Scientist: The target is the anti-sigma factor antagonist from an Acidobacteriota bacterium: MTIRQDKHGRAIVLHLAGPLGVGRSVRHLRAAVGRALARGGRGLVLDLSGVGYLDAAGIGALISCHRRALRVSQRIVLTGLRRHVRDVLGVTRLAGQLGEAADEEQAVRVLDQYAARRDLPPHIATLSCA

The starting minibinder is: MSSKAIKKVFKKARKDWKKSKDIEKVFEKMGEYLDKEGIPEEERGRLYLQWFKENVKDKELLRLLQ

In silico complex, binder last:
């Protein structure tokens, strides 16, 4: 599996290509996400359009990266979900729980929405989740 | 053959899950348990997903994402 990093506006985008699961792909992803989060900001986009395979090890990695981002007040948004990956996220009931967007531009807007909610007082933040 | 072995592994993983609430650690140990039971590597992906579906309840799933 390969990971290519670039930028879209102020957001870091990680483009994954290859299977995400058993083997070293999980460690590679965690390292790249860790470096991206350490740069600060609102979060990052994971482009999964090059990912045709996702298993439970990959799911665990996505959950771990999501929680790591939250601990530093950032978010991760997924984009480019292919059919198999979308099906696996459905079986595990993670579809809709992780941040996702149809494309990279929308993903950046979703990151902005998360950042806006994060900056509100907690009682107002719950009122804005419609 | 492997139905008894799979149930044994799932029970151990459930115990680990209740103790740690660390899904990556649970999956790592589940791989070790499957090795000891002689379950082929190509079966692991399906078994991990089956276990997750059966053992991680909706409110626990939300906690994993906090």

Colleague: Everything said here about structures and binding comes from computed predictions, not from measurements.

Scientist: The first mutant carries L61→Y, in the binder's fourth helix. Is it true that this would leave binding unaffected?

Colleague: The starting design has no reliable placement on the target, so L61 has no contacts to cite. But no, predicted binding drops. The mutant cannot be placed reliably either, which leaves the drop unexplained. The starting design remains our reference, the best so far.

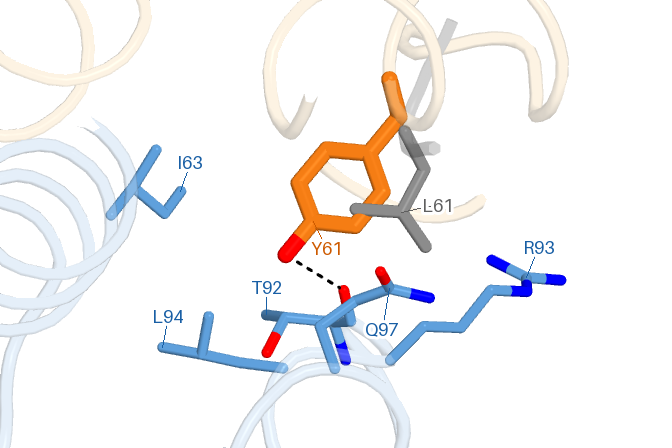
Binder change L61→Y, with the old side chain in gray, the new one in orange, and target residues I63, T92, R93, L94 and Q97 in blue. Each close-up shows one of several predicted models, with close polar atoms joined by dashes; the text counts only contacts that most of the models share.

Scientist: Next come G45→S in the binder's third helix and L62→T in its fourth, again with no earlier contacts to go on. What does the pair do to affinity?

Colleague: It raises predicted affinity, and the binder now takes up a well-defined position. Its S45 hydrogen-bonds to Y53 and D55 in a target loop, while T62 makes no lasting contact. Serine supplies a hydroxyl that glycine lacks, which may help locate the helix against those polar side chains, but neither change is tested alone, so neither can take the credit. Both go into the new reference.

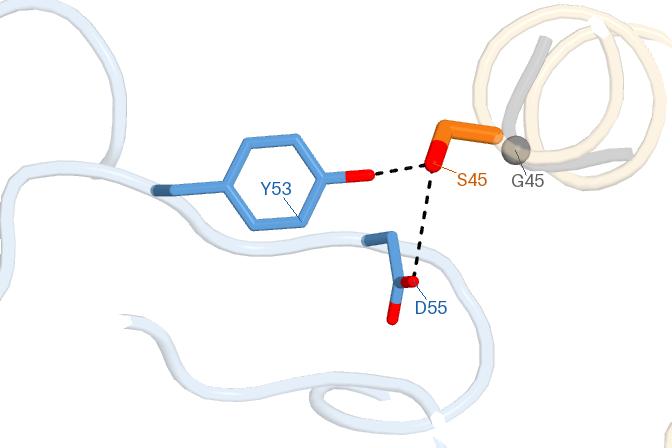
Binder change G45→S, with target residues Y53 and D55.

Scientist: In this reference, L65 in the fourth helix lies against the target's I63, H66, L94, Q97 and L98, with a backbone hydrogen bond to H66. What would you anticipate from L65→Q?

Colleague: A large decline in predicted binding, with no dependable placement left. Leucine fits a largely hydrophobic patch there, and burying glutamine's polar amide in it probably costs favorable interactions with water. The reference keeps L65.

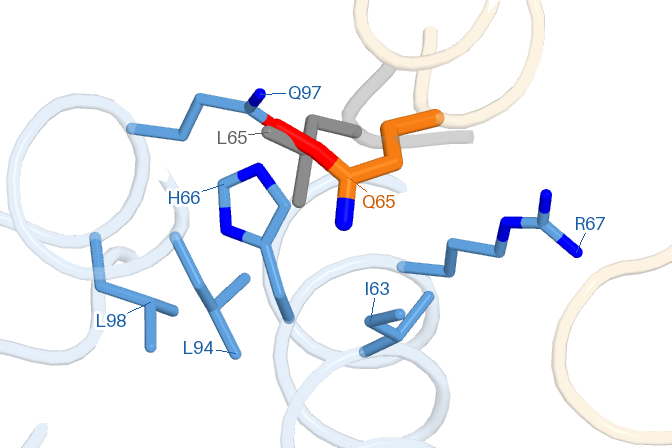
Binder change L65→Q, with target residues I63, H66, R67, L94, Q97 and L98.

Scientist: Take that same leucine and make L65→A, together with E41→Y in the third helix, where E41 has no steady contact with the target. Does that help or hurt?

Colleague: It hurts badly in the prediction, and the binder's position becomes uncertain. Alanine is nonpolar but probably too short to fill the patch that leucine covers. That fits the glutamine result, although E41→Y could share the blame. Neither change is carried forward.

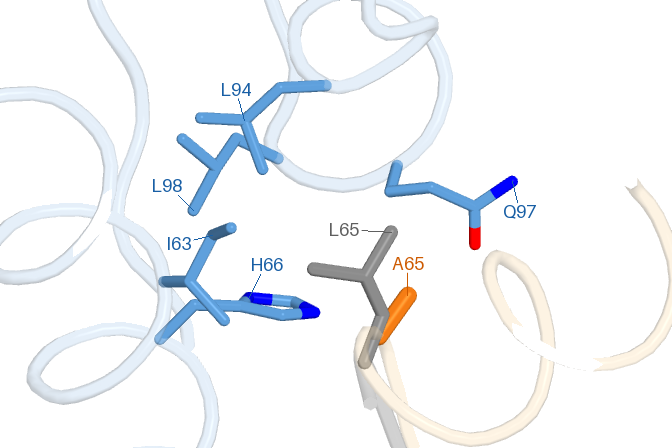
Binder change L65→A, with target residues I63, H66, L94, Q97 and L98.

Scientist: The binder's L61 rests against target loop residues R93 and L94 in the reference. Does L61→F reduce affinity?

Colleague: Yes, computed affinity seems to decrease, and no new contacts can be trusted. Phenylalanine is still hydrophobic, so the trouble may be shape: a broad, rigid ring may not fit where branched leucine does. The earlier tyrosine is consistent with that, and L61 stays.

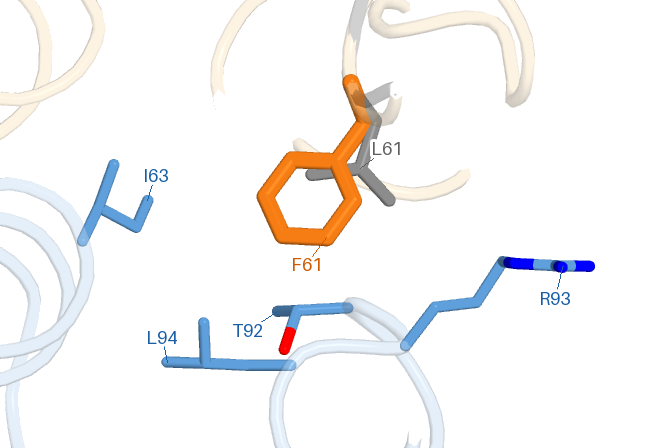
Binder change L61→F, with target residues I63, T92, R93 and L94.

Scientist: K53, in the binder's third helix, only grazes the target's V91 and R93. Give me a call on K53→Q: keep, cut, or indifferent?

Colleague: Indifferent; predicted binding is flat. Glutamine settles against the target's V91, but closer contact and the loss of a positive charge bring no net gain. This position probably lies at the rim, where either long polar side chain will serve. The reference retains K53.

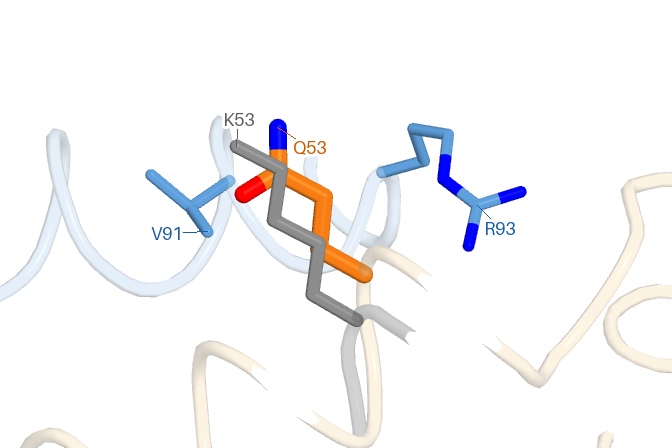
Binder change K53→Q, with target residues V91 and R93.

Scientist: The binder's F52, also in the third helix, sits against the target's I63 and T92. Its V56, in the following loop, makes a backbone hydrogen bond to the target's R93. Is it true that F52→Y with V56→A would leave binding unaffected?

Colleague: No, modelled binding would drop sharply, and the mutant has no clear seat on the target. The added hydroxyl could be hard to accommodate, or the smaller alanine could loosen the loop. This mutant alone cannot separate those possibilities, and the reference is unchanged.

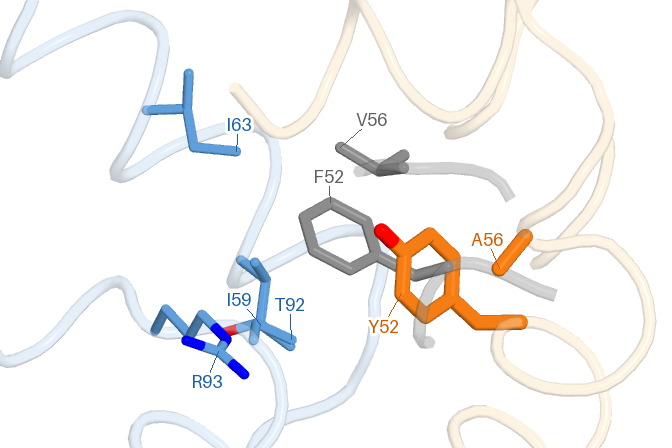
Binder changes F52→Y and V56→A, with target residues I59, I63, T92 and R93.

Scientist: L64, in the binder's fourth helix, leans on the target's I63. What does L64→D do to affinity?

Colleague: It lowers predicted affinity and leaves the binding arrangement in doubt. Aspartate is short and charged, a poor partner for isoleucine, and it favors helices less than leucine does. Either property could explain the decline. We keep L64.

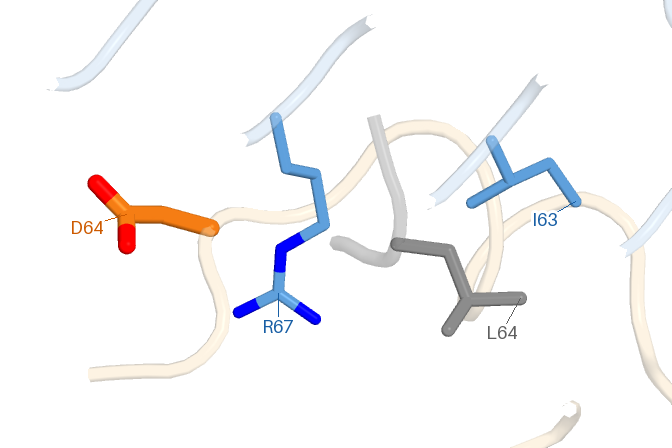
Binder change L64→D, overlaid on the earlier design's pose, with target residues I63 and R67.

Scientist: Return to the binder's F52, against the target's I63 and T92. If you tried F52→Y alone, what would you anticipate?

Colleague: An improvement in predicted binding, which makes this the new reference. Y52 still lies against the target's T92 and now hydrogen-bonds to its backbone. Tyrosine probably helps by keeping the ring while adding a directional polar contact.

Other contacts shift too. The binder's L64 comes to rest on the target's R67, while binder L49 loses target V88 and binder L65 loses target L94. Since tyrosine helps by itself, the paired mutant's decline points to V56→A, either alone or in combination with it.

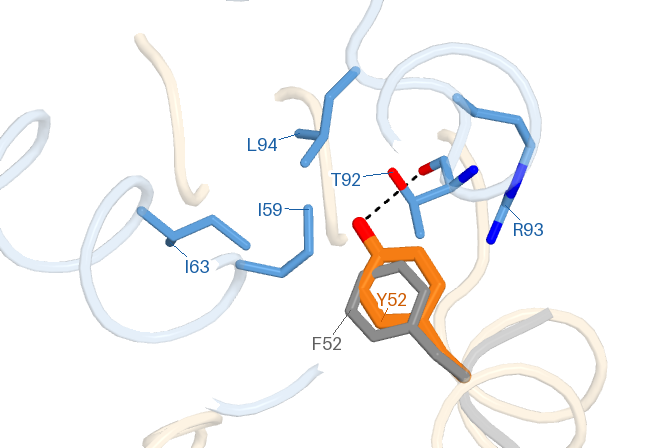
Binder change F52→Y, with target residues I59, I63, T92, R93 and L94.

Scientist: With Y52 in place, the binder's L61 still contacts the target's R93 and L94. Does L61→F reduce affinity in this setting?

Colleague: Yes, predicted affinity seems to decrease, this time steeply, and the binder again lacks a reliable position. The shifted interface apparently makes no more room for a ring than before. Every aromatic replacement at this position fares worse than leucine, which stays.

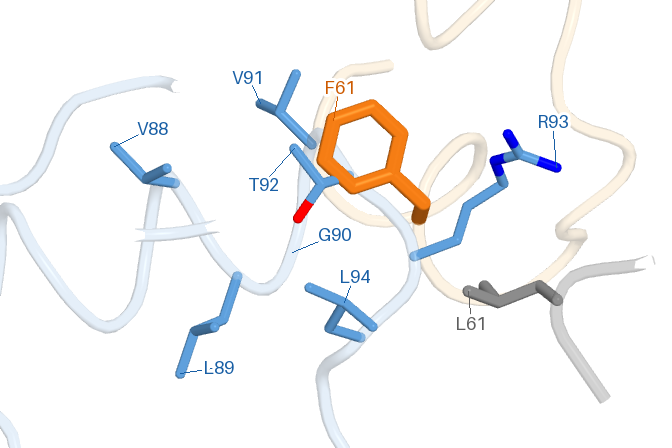
Binder change L61→F, overlaid on the earlier design's pose, with target residues V88 through L94.

Scientist: The binder's loop residue V56 retains its backbone hydrogen bond to the target's R93. Does V56→Y reduce affinity?

Colleague: Yes, it is expected to fall a long way, with no trustworthy contacts to inspect. A backbone bond does not directly explain a side-chain preference. Perhaps valine, which branches close to the backbone, holds the loop in a suitable shape. Neither tyrosine nor alanine branches that way, though alanine appears only in a paired change. V56 stays.

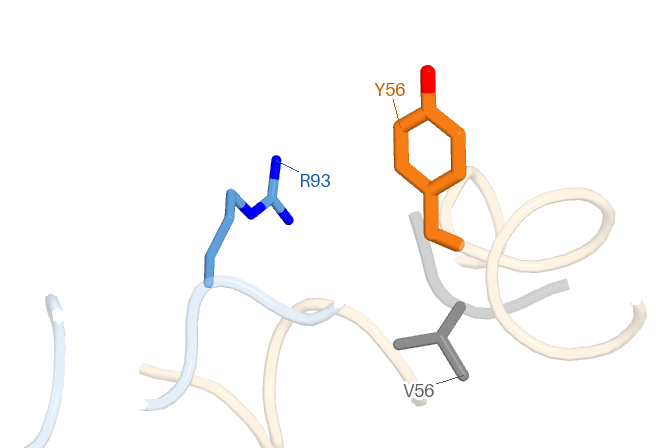
Binder change V56→Y, with target residue R93.

Scientist: The binder's L64 now lies along the target's R67 and makes a backbone hydrogen bond to it. Your call on L64→V: keep, cut, or indifferent?

Colleague: Cut; predicted binding worsens greatly, and the placement becomes unclear. Being hydrophobic is apparently not enough here. Like aspartate, valine is less at home in a helix than leucine and offers less nonpolar reach, so the two may suffer for related reasons.

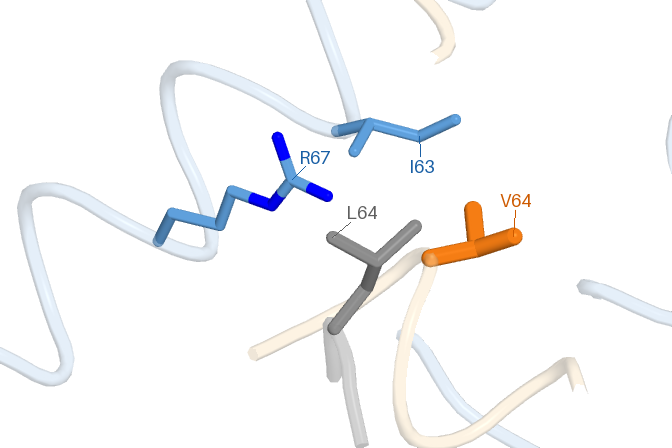
Binder change L64→V, with target residues I63 and R67.

Scientist: K57, in the binder's loop, makes only glancing contact with the target's R93. Is it true that K57→H would leave binding unaffected?

Colleague: No, computed binding would drop severely, and the complex is no longer well defined. So light a contact does not account for so large an effect. The loop's shape may be sensitive to this residue, but that is a guess. The reference keeps K57.

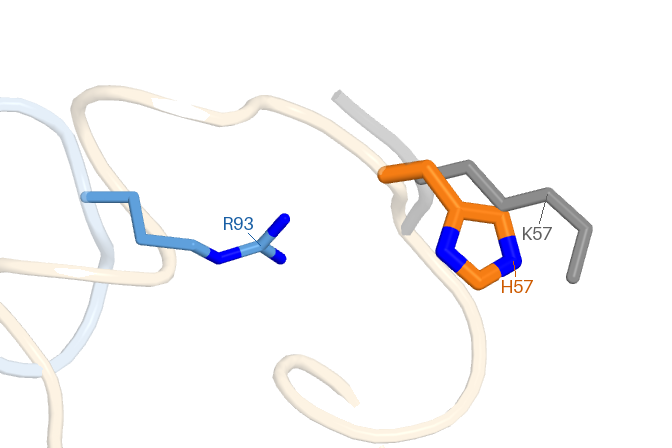
Binder change K57→H, overlaid on the earlier design's pose, with target residue R93.

Scientist: E24, in the binder's second helix, forms a salt bridge with the target's R30, hydrogen-bonds to its S64, and sits against its G60 and S64. The binder's terminal Q66 just brushes the target's L70. What do E24→L and Q66→N together do to affinity?

Colleague: They lower predicted affinity substantially, leaving no credible placement. Leucine can make neither the salt bridge nor the side-chain hydrogen bond, so E24→L is the likelier cause, though an effect of Q66→N cannot be excluded. Both are dropped.

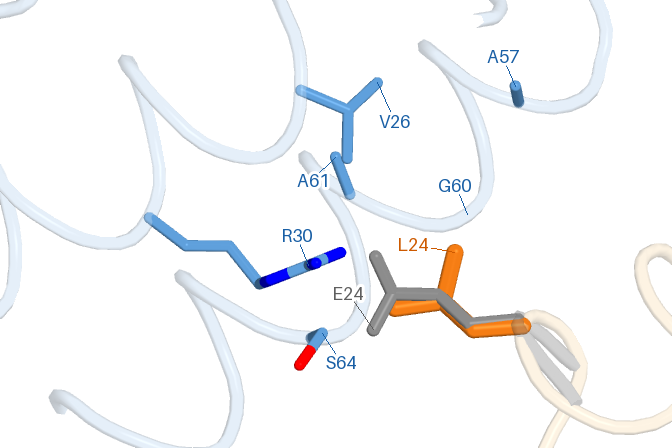
Binder change E24→L, overlaid on the earlier design's pose, with target residues including R30, G60 and S64.

Scientist: D58, in the binder's fourth helix, forms a salt bridge with the target's R93. If you tried D58→Q, what outcome would you anticipate?

Colleague: A large improvement in predicted binding, and this mutant becomes the reference. The salt bridge goes, and Q58 only skims R93. Elsewhere, binder Y48 gains contact with target V22, while binder L65 loses target I63. The local contacts don't explain the gain. Releasing the charge pair may let the binder settle better overall, or glutamine may suit this helix better.

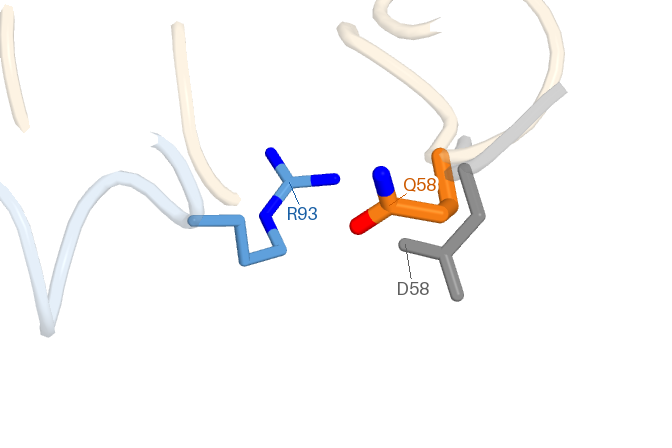
Binder change D58→Q, with target residue R93.

Scientist: In that reference, the binder's L64 still rests on the target's R67 and keeps its backbone hydrogen bond. Does L64→F help or hurt?

Colleague: It hurts predicted binding considerably, and the binder's position is again unresolved. The ring may be too bulky beside R67. With aspartate and valine also doing worse, the position seems to favor leucine's particular size, shape and helical preference, so L64 stays.

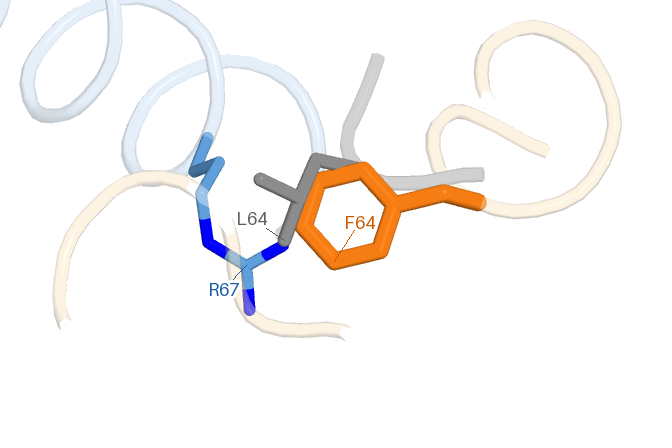
Binder change L64→F, with target residue R67.

Scientist: Which design comes out best overall?

Colleague: The one carrying G45→S, L62→T, F52→Y and D58→Q. It is predicted to bind far better than the start, with a confidently modelled interface. Its sequence is: MSSKAIKKVFKKARKDWKKSKDIEKVFEKMGEYLDKEGIPEEERSRLYLQWYKENVKQKELTRLLQ

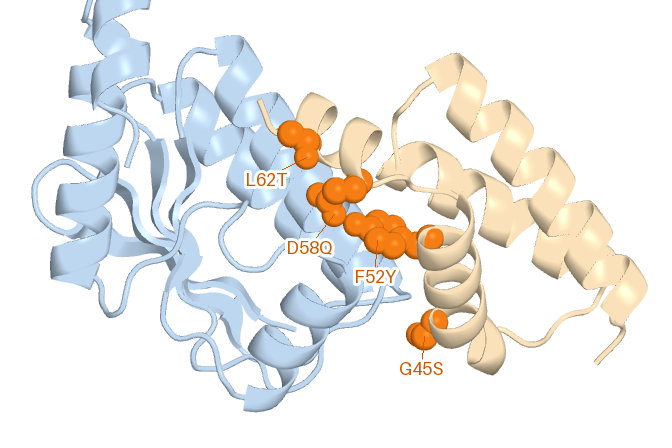
The whole final complex, with the target in pale blue, the binder in pale orange, and the side chains that differ from the start as orange spheres.

Scientist: So what does this target want from a binder?

Colleague: The predictions favor three leucines on the binder's fourth helix: L61 against the target's R93 and L94, L64 against its R67, and L65 against its H66, Q97 and L98. They also favor well-placed polar groups, most clearly the binder's Y52 reaching the backbone of target T92. Binder E24 pairs with target R30 and S64, and binder S45 with target Y53 and D55, though the evidence for both comes from paired changes. The binder's F27, R44 and Y48 add packing around the target's V22, A56 and A57, but no mutant tests them.

Near the target's R93, the predictions prefer the binder's V56 and K57 left intact, and neutral glutamine over aspartate at 58, even at the cost of a salt bridge. They argue against aromatic rings at binder positions 56, 61 and 64, against shortening the leucines at 64 and probably 65, and against making either of those two polar.